The target is dehydrogenase/reductase SDR family member 11 from Cloeon dipterum.

Target sequence: MERWAGRVAVVTGASSGIGAAVAKTLVLSGMQVVGFARRDDRVKALAEELEALKASGKLHACKVDLSNHDELQKALIWTRETVGGVDVLVNNAAILLSTSLAGEGEDDPFPKWRTMVDLNLIAVQVLTKEAVKDMRRRNVDDGHIVHIGSIVGTRIVDMPGSYAYAGTKHAISVMTEGLRRELRDLGSKIRITVRQSQNDYNFVLKKFAFNNFRT

Starting binder sequence: MLTLEEYAEEIKRKLKKLLKKKKKDGDDIVPNIEFMLPFVDHLQKRIKENPDGDSVQDILDLLEEFFGNFDKDDEEEKEVYELFEEFENQSR

This is the structural model for those sequences.
């Protein structure tokens, strides 16, 4: 059952890896997909490939540095003007910058901390808030927000240099639960899912691109 | 059949080789590989200390996330990914 065909998805970090694979699959399943990436040349190349395959959906490339709030706001306006609204948001973009919490071995970790917080947490929440607001304005009750998570969002992995990154992923886990509670209190049926990168590719494919979801 | 230490060393070697090639091309995978190399170094340390410890499996799980960013249609990236799958299967 292809209930998502013709529906709109936004995928962040769409230029490579999981984000590109998710965007491709959603387009092949008939969705209109906006791919956010800092460098959009690979997203445009993927869009051309999908057009050549005569995919039933379409990929729209949107160049944006999600850690830059002004660029993010412009990308959201462009998305609304291009595809009308968002039914599915896939928050995949993230960055790990290796840094010591105690400051060992580096001069000033502040720019790394700022960048990770801005991209991994603030941008995700801004996109999520705007997607929820848009879905509610359009009375979309079956909307879905997917965070591509990490095992370090629920566990502490013994890996020096990763703890600030892990902090941003833990924050997403907490804020996701908070948002679920707020949506419940508002009577909203919008769903929010956090998936670990292990098998997350297969989960997203099964959830949105194929019949019979079992999650 | 390779030991866990031998797998980790071969993965490290192939990642370094891949990094050199990808830097010449200005490939977007470069930062991903640069972050993975310290993870492999730390994995080697934990394997020597306790190959059956939870730290080894946790670090492997994290590396798997980063290998998820590899392009399975890129022959050089695929080679390293497949070696990692062998390594991961043996470690379990």
């Amino acid at each position: 059952m292809e209930r998502w065909a013709g529906r709109v998805a936004v995928v962040t970090g769409a230029s490579s890896g999981i984000g590109a694979a998710v965007a491709k699959t959603l387009v092949l399943s008939g969705m209109q997909v906006v791919g956010f990436a800092r460098r959009d040349d690979r997203v445009k190349a993927l869009a051309e490939e999908l057009e050549a395959l005569k995919a039933s959906g379409k990929l729209h490339a949107c160049k944006v540095d999600l850690s830059n709030h002004d660029e993010l706001q412009k990308a959201l306006i462009w998305t609304r003007e291009t595809v009308g609204g968002v039914d599915v948001l896939v928050n995949n973009a993230a960055i790990l910058l290796s840094t010591s919490l105690a400051g060992e071995g580096e001069d000033d970790p502040f720019p790394k901390w700022r960048t990770m917080v801005d991209l991994n947490l603030i941008a995700v929440q801004v996109l999520t808030k705007e997607a929820v607001k848009d879905m509610r304005r359009r009375n979309v009750d079956d909307g879905h927000i997917v965070h591509i998570g990490s095992i370090v969002g629920t566990r502490i992995v013994d890996m020096p240099g990763s703890y600030a990154y892990a902090g941003t992923k833990h924050a997403i886990s907490v804020m996701t639960e908070g948002l679920r509670r707020e949506l419940r209190d508002l009577g909203s049926k919008i769903r929010i899912t956090v998936r670990q990168s292990q098998n997350d590719y297969n989960f997203v494919l099964k959830k949105f691109a194929f019949n019979n979801f079992r999650t | 059949m390779l030991t866990l230490e031998e797998y980790a060393e071969e993965i490290k070697r192939k990642l370094k080789k891949l990094l050199k090639k990808k830097k010449k091309d200005g490939d977007d995978i470069v930062p991903n590989i640069e972050f993975m190399l310290p993870f492999v170094d730390h994995l080697q340390k934990r394997i020597k200390e306790n190959p059956d410890g939870d730290s080894v499996q946790d670090i492997l799980d994290l590396l798997e996330e980063f290998f998820g960013n590899f392009d399975k249609d890129d022959e050089e990236e695929k080679e390293v990914y497949e070696l990692f799958e062998e390594f991961e299967n043996q470690s379990r």

All structures here are computed, and each effect on binding is a judgement drawn from a modelled interface rather than a measurement.

## Round 1: D27P and E64D

Together, D27P and E64D leave predicted affinity essentially unchanged. In a binder loop, proline gives up the salt bridge from D27 to target R42, while in helix 3, aspartate grazes target Q198 just as glutamate does. The salt bridge therefore appears dispensable. The starting design remains the parent sequence.

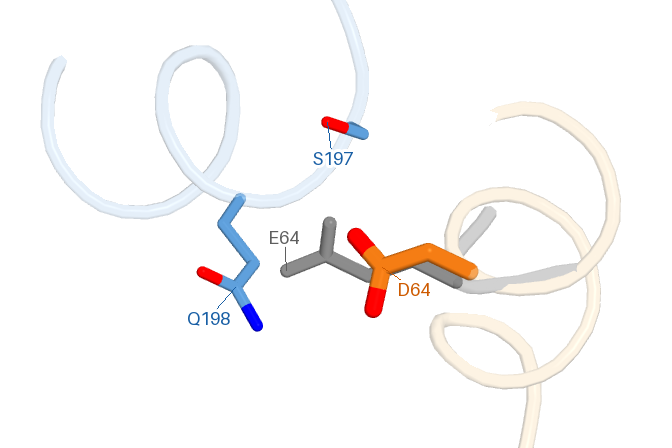
E64D near target S197 and Q198, with the old side chain in gray, the new one in orange and target residues in blue. Dashes in these pictures mark polar contacts in a single prediction; some don't hold up in repeat predictions, and the text doesn't count them.

## Round 2: G26P and E65Y

For G26P with E65Y, predicted binding is lower. In the parent sequence, loop residue G26 brushes target R39, and E65, in helix 3, hydrogen-bonds to target S150 and the backbone of I151. The variant cannot be placed reliably, so either a stiffened loop or a bulky ring in a polar site could be responsible. Both mutations are dropped.

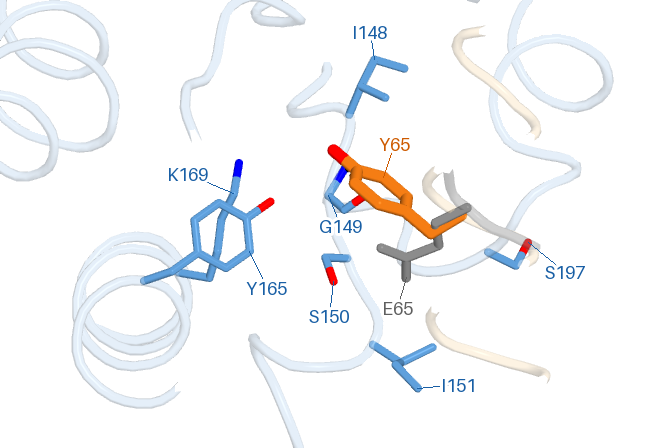
E65Y among target S150, I151, Y165 and S197.

## Round 3: D52E and N69Y

With D52E and N69Y, the modelled complex seems just as tightly bound. Loop position 52 makes no lasting target contact with either acid. In helix 3, tyrosine skims target G17 and I18 as asparagine does, and reaches N92, but apparently buries too little surface to matter. Neither mutation is kept.

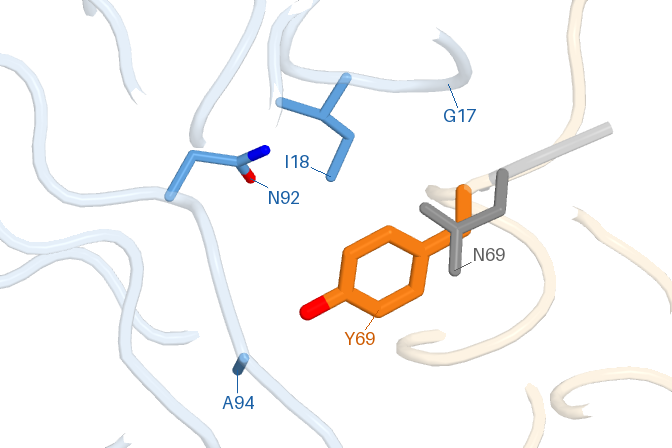
N69Y beside target G17, I18 and N92.

## Round 4: D28E and E64K

The pairing of D28E and E64K is likely a wash. Loop residue 28 trades its salt bridge with target R39 for simple contact, while K64 lies along target Q198 and N199. Position 64 thus seems to tolerate either charge, and the parent sequence stands.

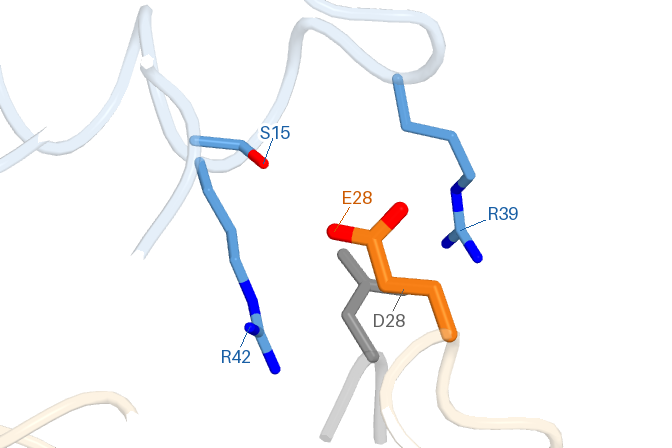
D28E near target S15, R39 and R42.

## Round 5: R46S and L62F

After R46S and L62F, the predicted interaction is about as strong as before. Serine, in helix 2, removes the salt bridge to target D158, which also loses hydrogen bonds from binder H42 and S55. In helix 3, position 62 exchanges contact with target M159 for L96, V152, S162 and Y165. A polar loss may offset a packing gain, and the pair is not retained.

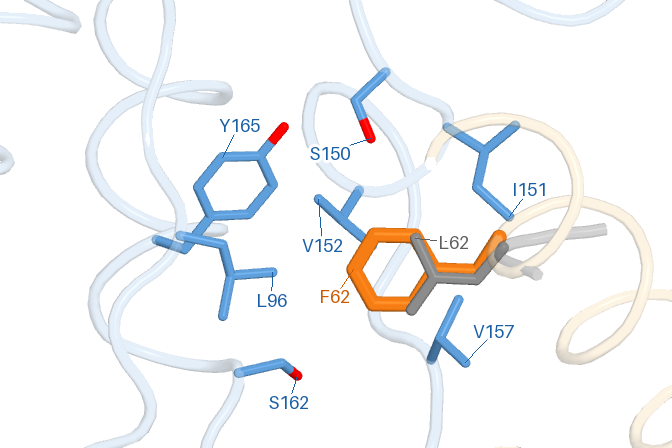
L62F among target L96, V152, S162 and Y165.

## Round 6: D58N and E65I

Together, D58N and E65I lower predicted affinity and are discarded. Both remove an acid from helix 3: D58 forms a salt bridge with target R155, which neutral asparagine cannot do, and isoleucine cannot reproduce the hydrogen bonds of E65. The model finds no dependable arrangement for this variant, and either change could be the cause.

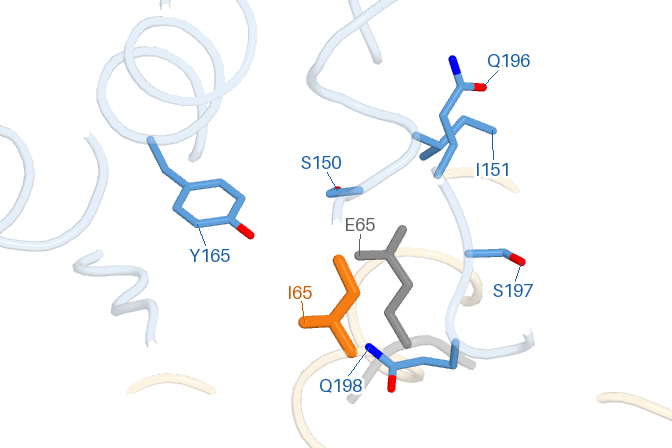
E65I near target S150, I151 and S197.

## Round 7: F39L and E85M

For F39L with E85M, predicted binding is much higher. Leucine keeps the helix 2 contact with target M159, while position 85, in helix 4, has no persistent target contact before or after. Binder F35 shifts from target L97 toward M159, and binder P31 meets target I95. A smaller residue at 39 may let the helix settle differently, but these contacts do not explain so large a gain, and neither mutation can be credited alone. Both enter the parent sequence.

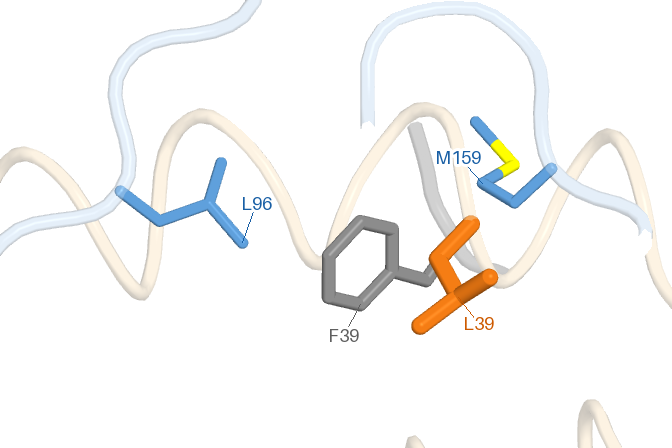
F39L beside target L96 and M159.

## Round 8: E65D and K72L

With E65D and K72L, the modelled complex seems more loosely bound. Aspartate still hydrogen-bonds to target S150 and the I151 backbone, and adds a bond to S197, but no longer packs against S197 and Q198. Loop residue 72 loses its contact with target Y201. The shorter acid may fit less well, although this round cannot separate the mutations. Neither is carried forward.

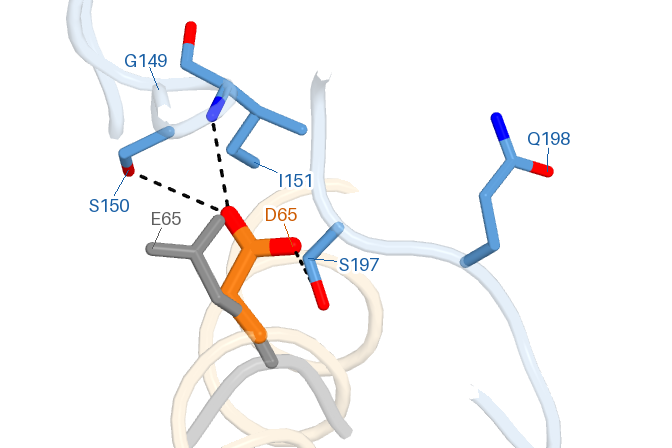
E65D among target S150, I151, S197 and Q198.

## Round 9: E65K and D71S

The pairing of E65K and D71S is likely a major setback, and no trustworthy complex emerges. Loop residue D71 has no regular target contact to lose, so suspicion falls on lysine, which donates hydrogen bonds where glutamate accepts them from target S150 and I151. The parent sequence is unchanged.

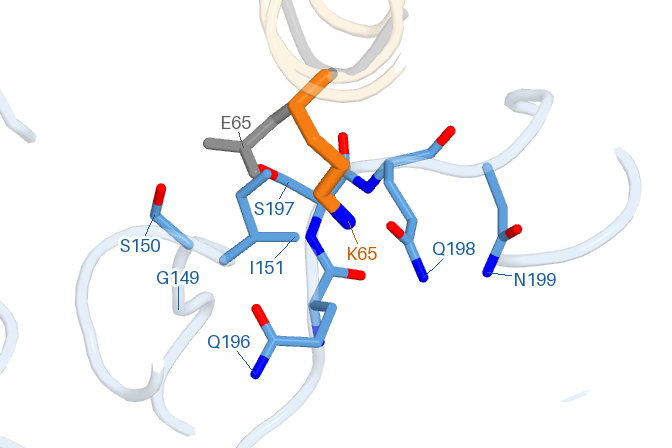
E65K, laid onto the parent sequence's pose, near target S150, I151 and S197.

## Round 10: D27Y and F35S

Due to D27Y and F35S, the predicted interaction is severely undermined. In helix 2, F35 rests against target L96, S98, M159 and S162. Serine hydrogen-bonds to the backbone of L96 and S98 but covers much less, and the binder shifts. Y27 forfeits the salt bridge to target R42, but that loss was tolerated in round 1, making the missing ring the likelier cause. Both are rejected.

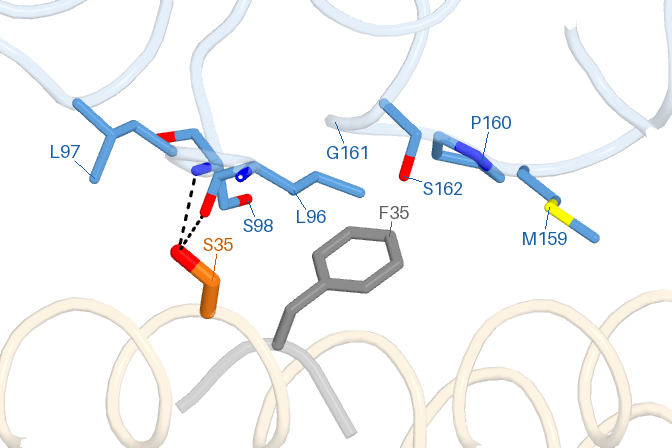
F35S among target L96, S98, M159 and S162.

## Round 11: I59L

I59L raises predicted affinity. In helix 3, isoleucine only grazes target V157 and D158, whereas leucine settles against M159. Leucine branches farther from the backbone, which probably improves its reach to the methionine and also suits the helix. It joins the parent sequence.

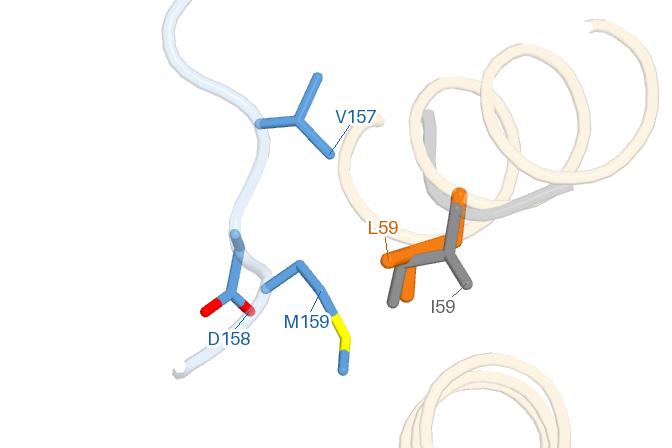
I59L beside target V157, D158 and M159.

## Round 12: K72L

For K72L alone, predicted binding is steady. Lysine now only brushes target Y201 and N202; leucine sits more firmly against Y201, without evident benefit, and is not adopted. This points to E65D as the liability in round 8, although the parent sequence has since changed.

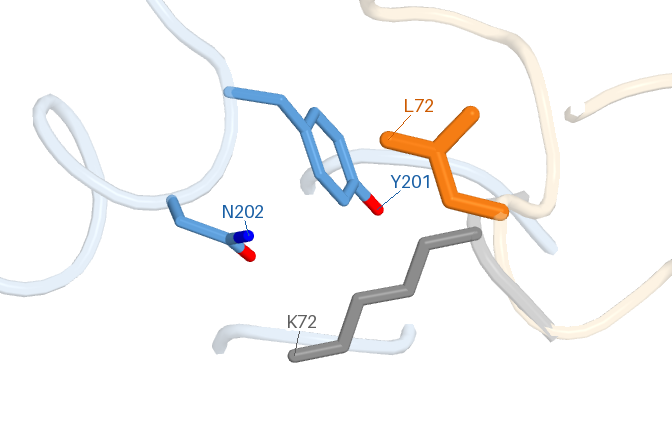
K72L beside target Y201 and N202.

## Round 13: L62F and K72L

With L62F and K72L, the modelled complex seems more tightly bound. L62 touches target I151 and V152; phenylalanine keeps both and extends to L96, V157, M159, S162 and Y165, apparently filling a largely hydrophobic hollow. L72 again meets target Y201, but was neutral alone, so the gain probably belongs to F62. In round 5, R46S or the different parent sequence may have masked that benefit. Both mutations are carried forward.

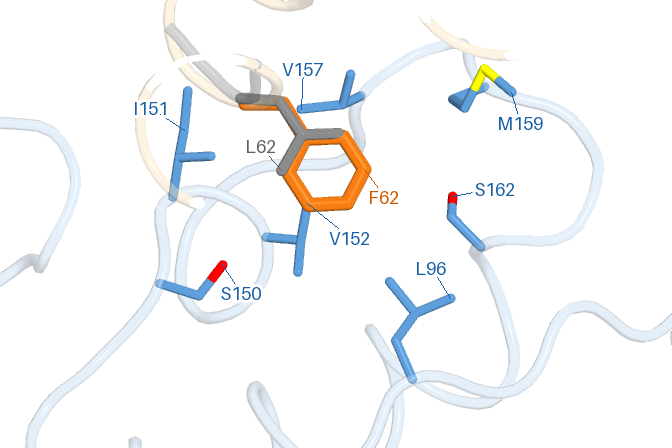
L62F among target L96, I151, V152, V157 and M159.

## Round 14: G26E and F35N

The pairing of G26E and F35N is likely a setback and is not kept. The backbone hydrogen bonds from binder D25 and G26 to target R39 disappear. Asparagine replaces the broad contact of F35 with a hydrogen bond to the target L96 backbone. As in round 10, polar bonding seems a poor substitute for the ring, though the loop change may contribute.

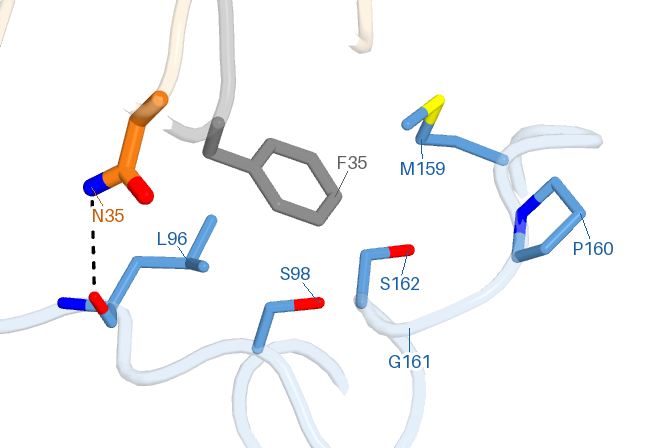
F35N among target L96, S98, M159 and S162.

## Round 15: E65R

Due to E65R, the predicted interaction is greatly weakened. Arginine abandons target S150, I151 and S197 to hydrogen-bond with N92 and the G149 backbone, and binder D61 loses its salt bridge to target R155. This single mutation isolates position 65, where the site appears to need a hydrogen-bond acceptor with glutamate's reach. E65 stays.

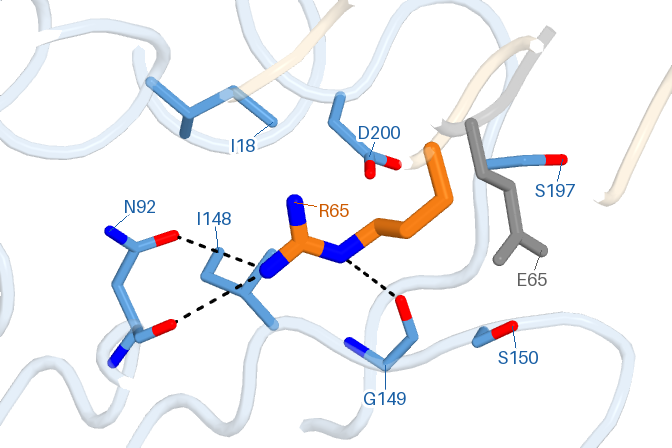
E65R near target N92, G149, S150 and S197.

## Round 16: D61I

D61I leaves predicted affinity about the same and is not adopted. Isoleucine preserves the helix 3 contact with target I151 but cannot form the salt bridge to R155. Binder D58 still pairs with that arginine, which may make a second acid unnecessary.

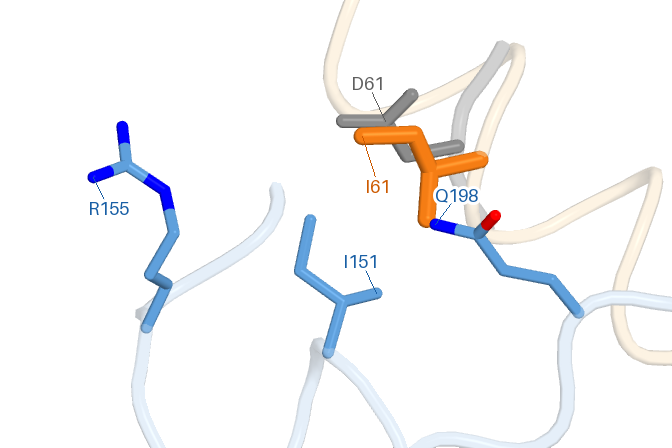
D61I beside target I151 and R155.

## What the predictions favor

The best design, from round 13, carries F39L, I59L, L62F, K72L and E85M. Its interface is modelled with confidence, and it is predicted to bind far better than the starting design.

Final binder sequence: MLTLEEYAEEIKRKLKKLLKKKKKDGDDIVPNIEFMLPLVDHLQKRIKENPDGDSVQDLLDFLEEFFGNFDLDDEEEKEVYELFMEFENQSR

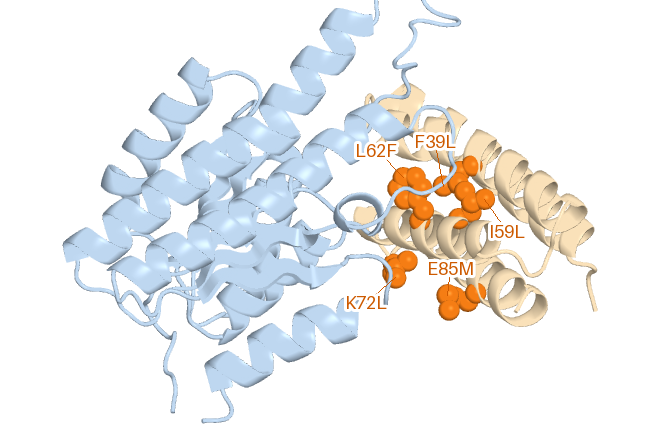
The final complex, with the target in pale blue, the binder in pale orange and side chains that differ from the start as orange spheres.

The predictions favor hydrophobic coverage of the target surface around L96, I151, V152 and M159. The binder supplies it with aromatic rings at 35 and 62 and leucines at 39 and 59, although L39 was never tested apart from M85. Beside this patch, glutamate at binder position 65 serves target S150 and the I151 backbone.

Around the edge, binder D58 pairs with target R155, binder H42 and R46 engage target D158, and binder G26 hydrogen-bonds to target R39, though none was changed alone. Binder positions 27, 28, 61, 64, 69 and 72 appear more forgiving. The changes to avoid are small polar residues at 35 and replacements for glutamate at 65, above all positively charged ones.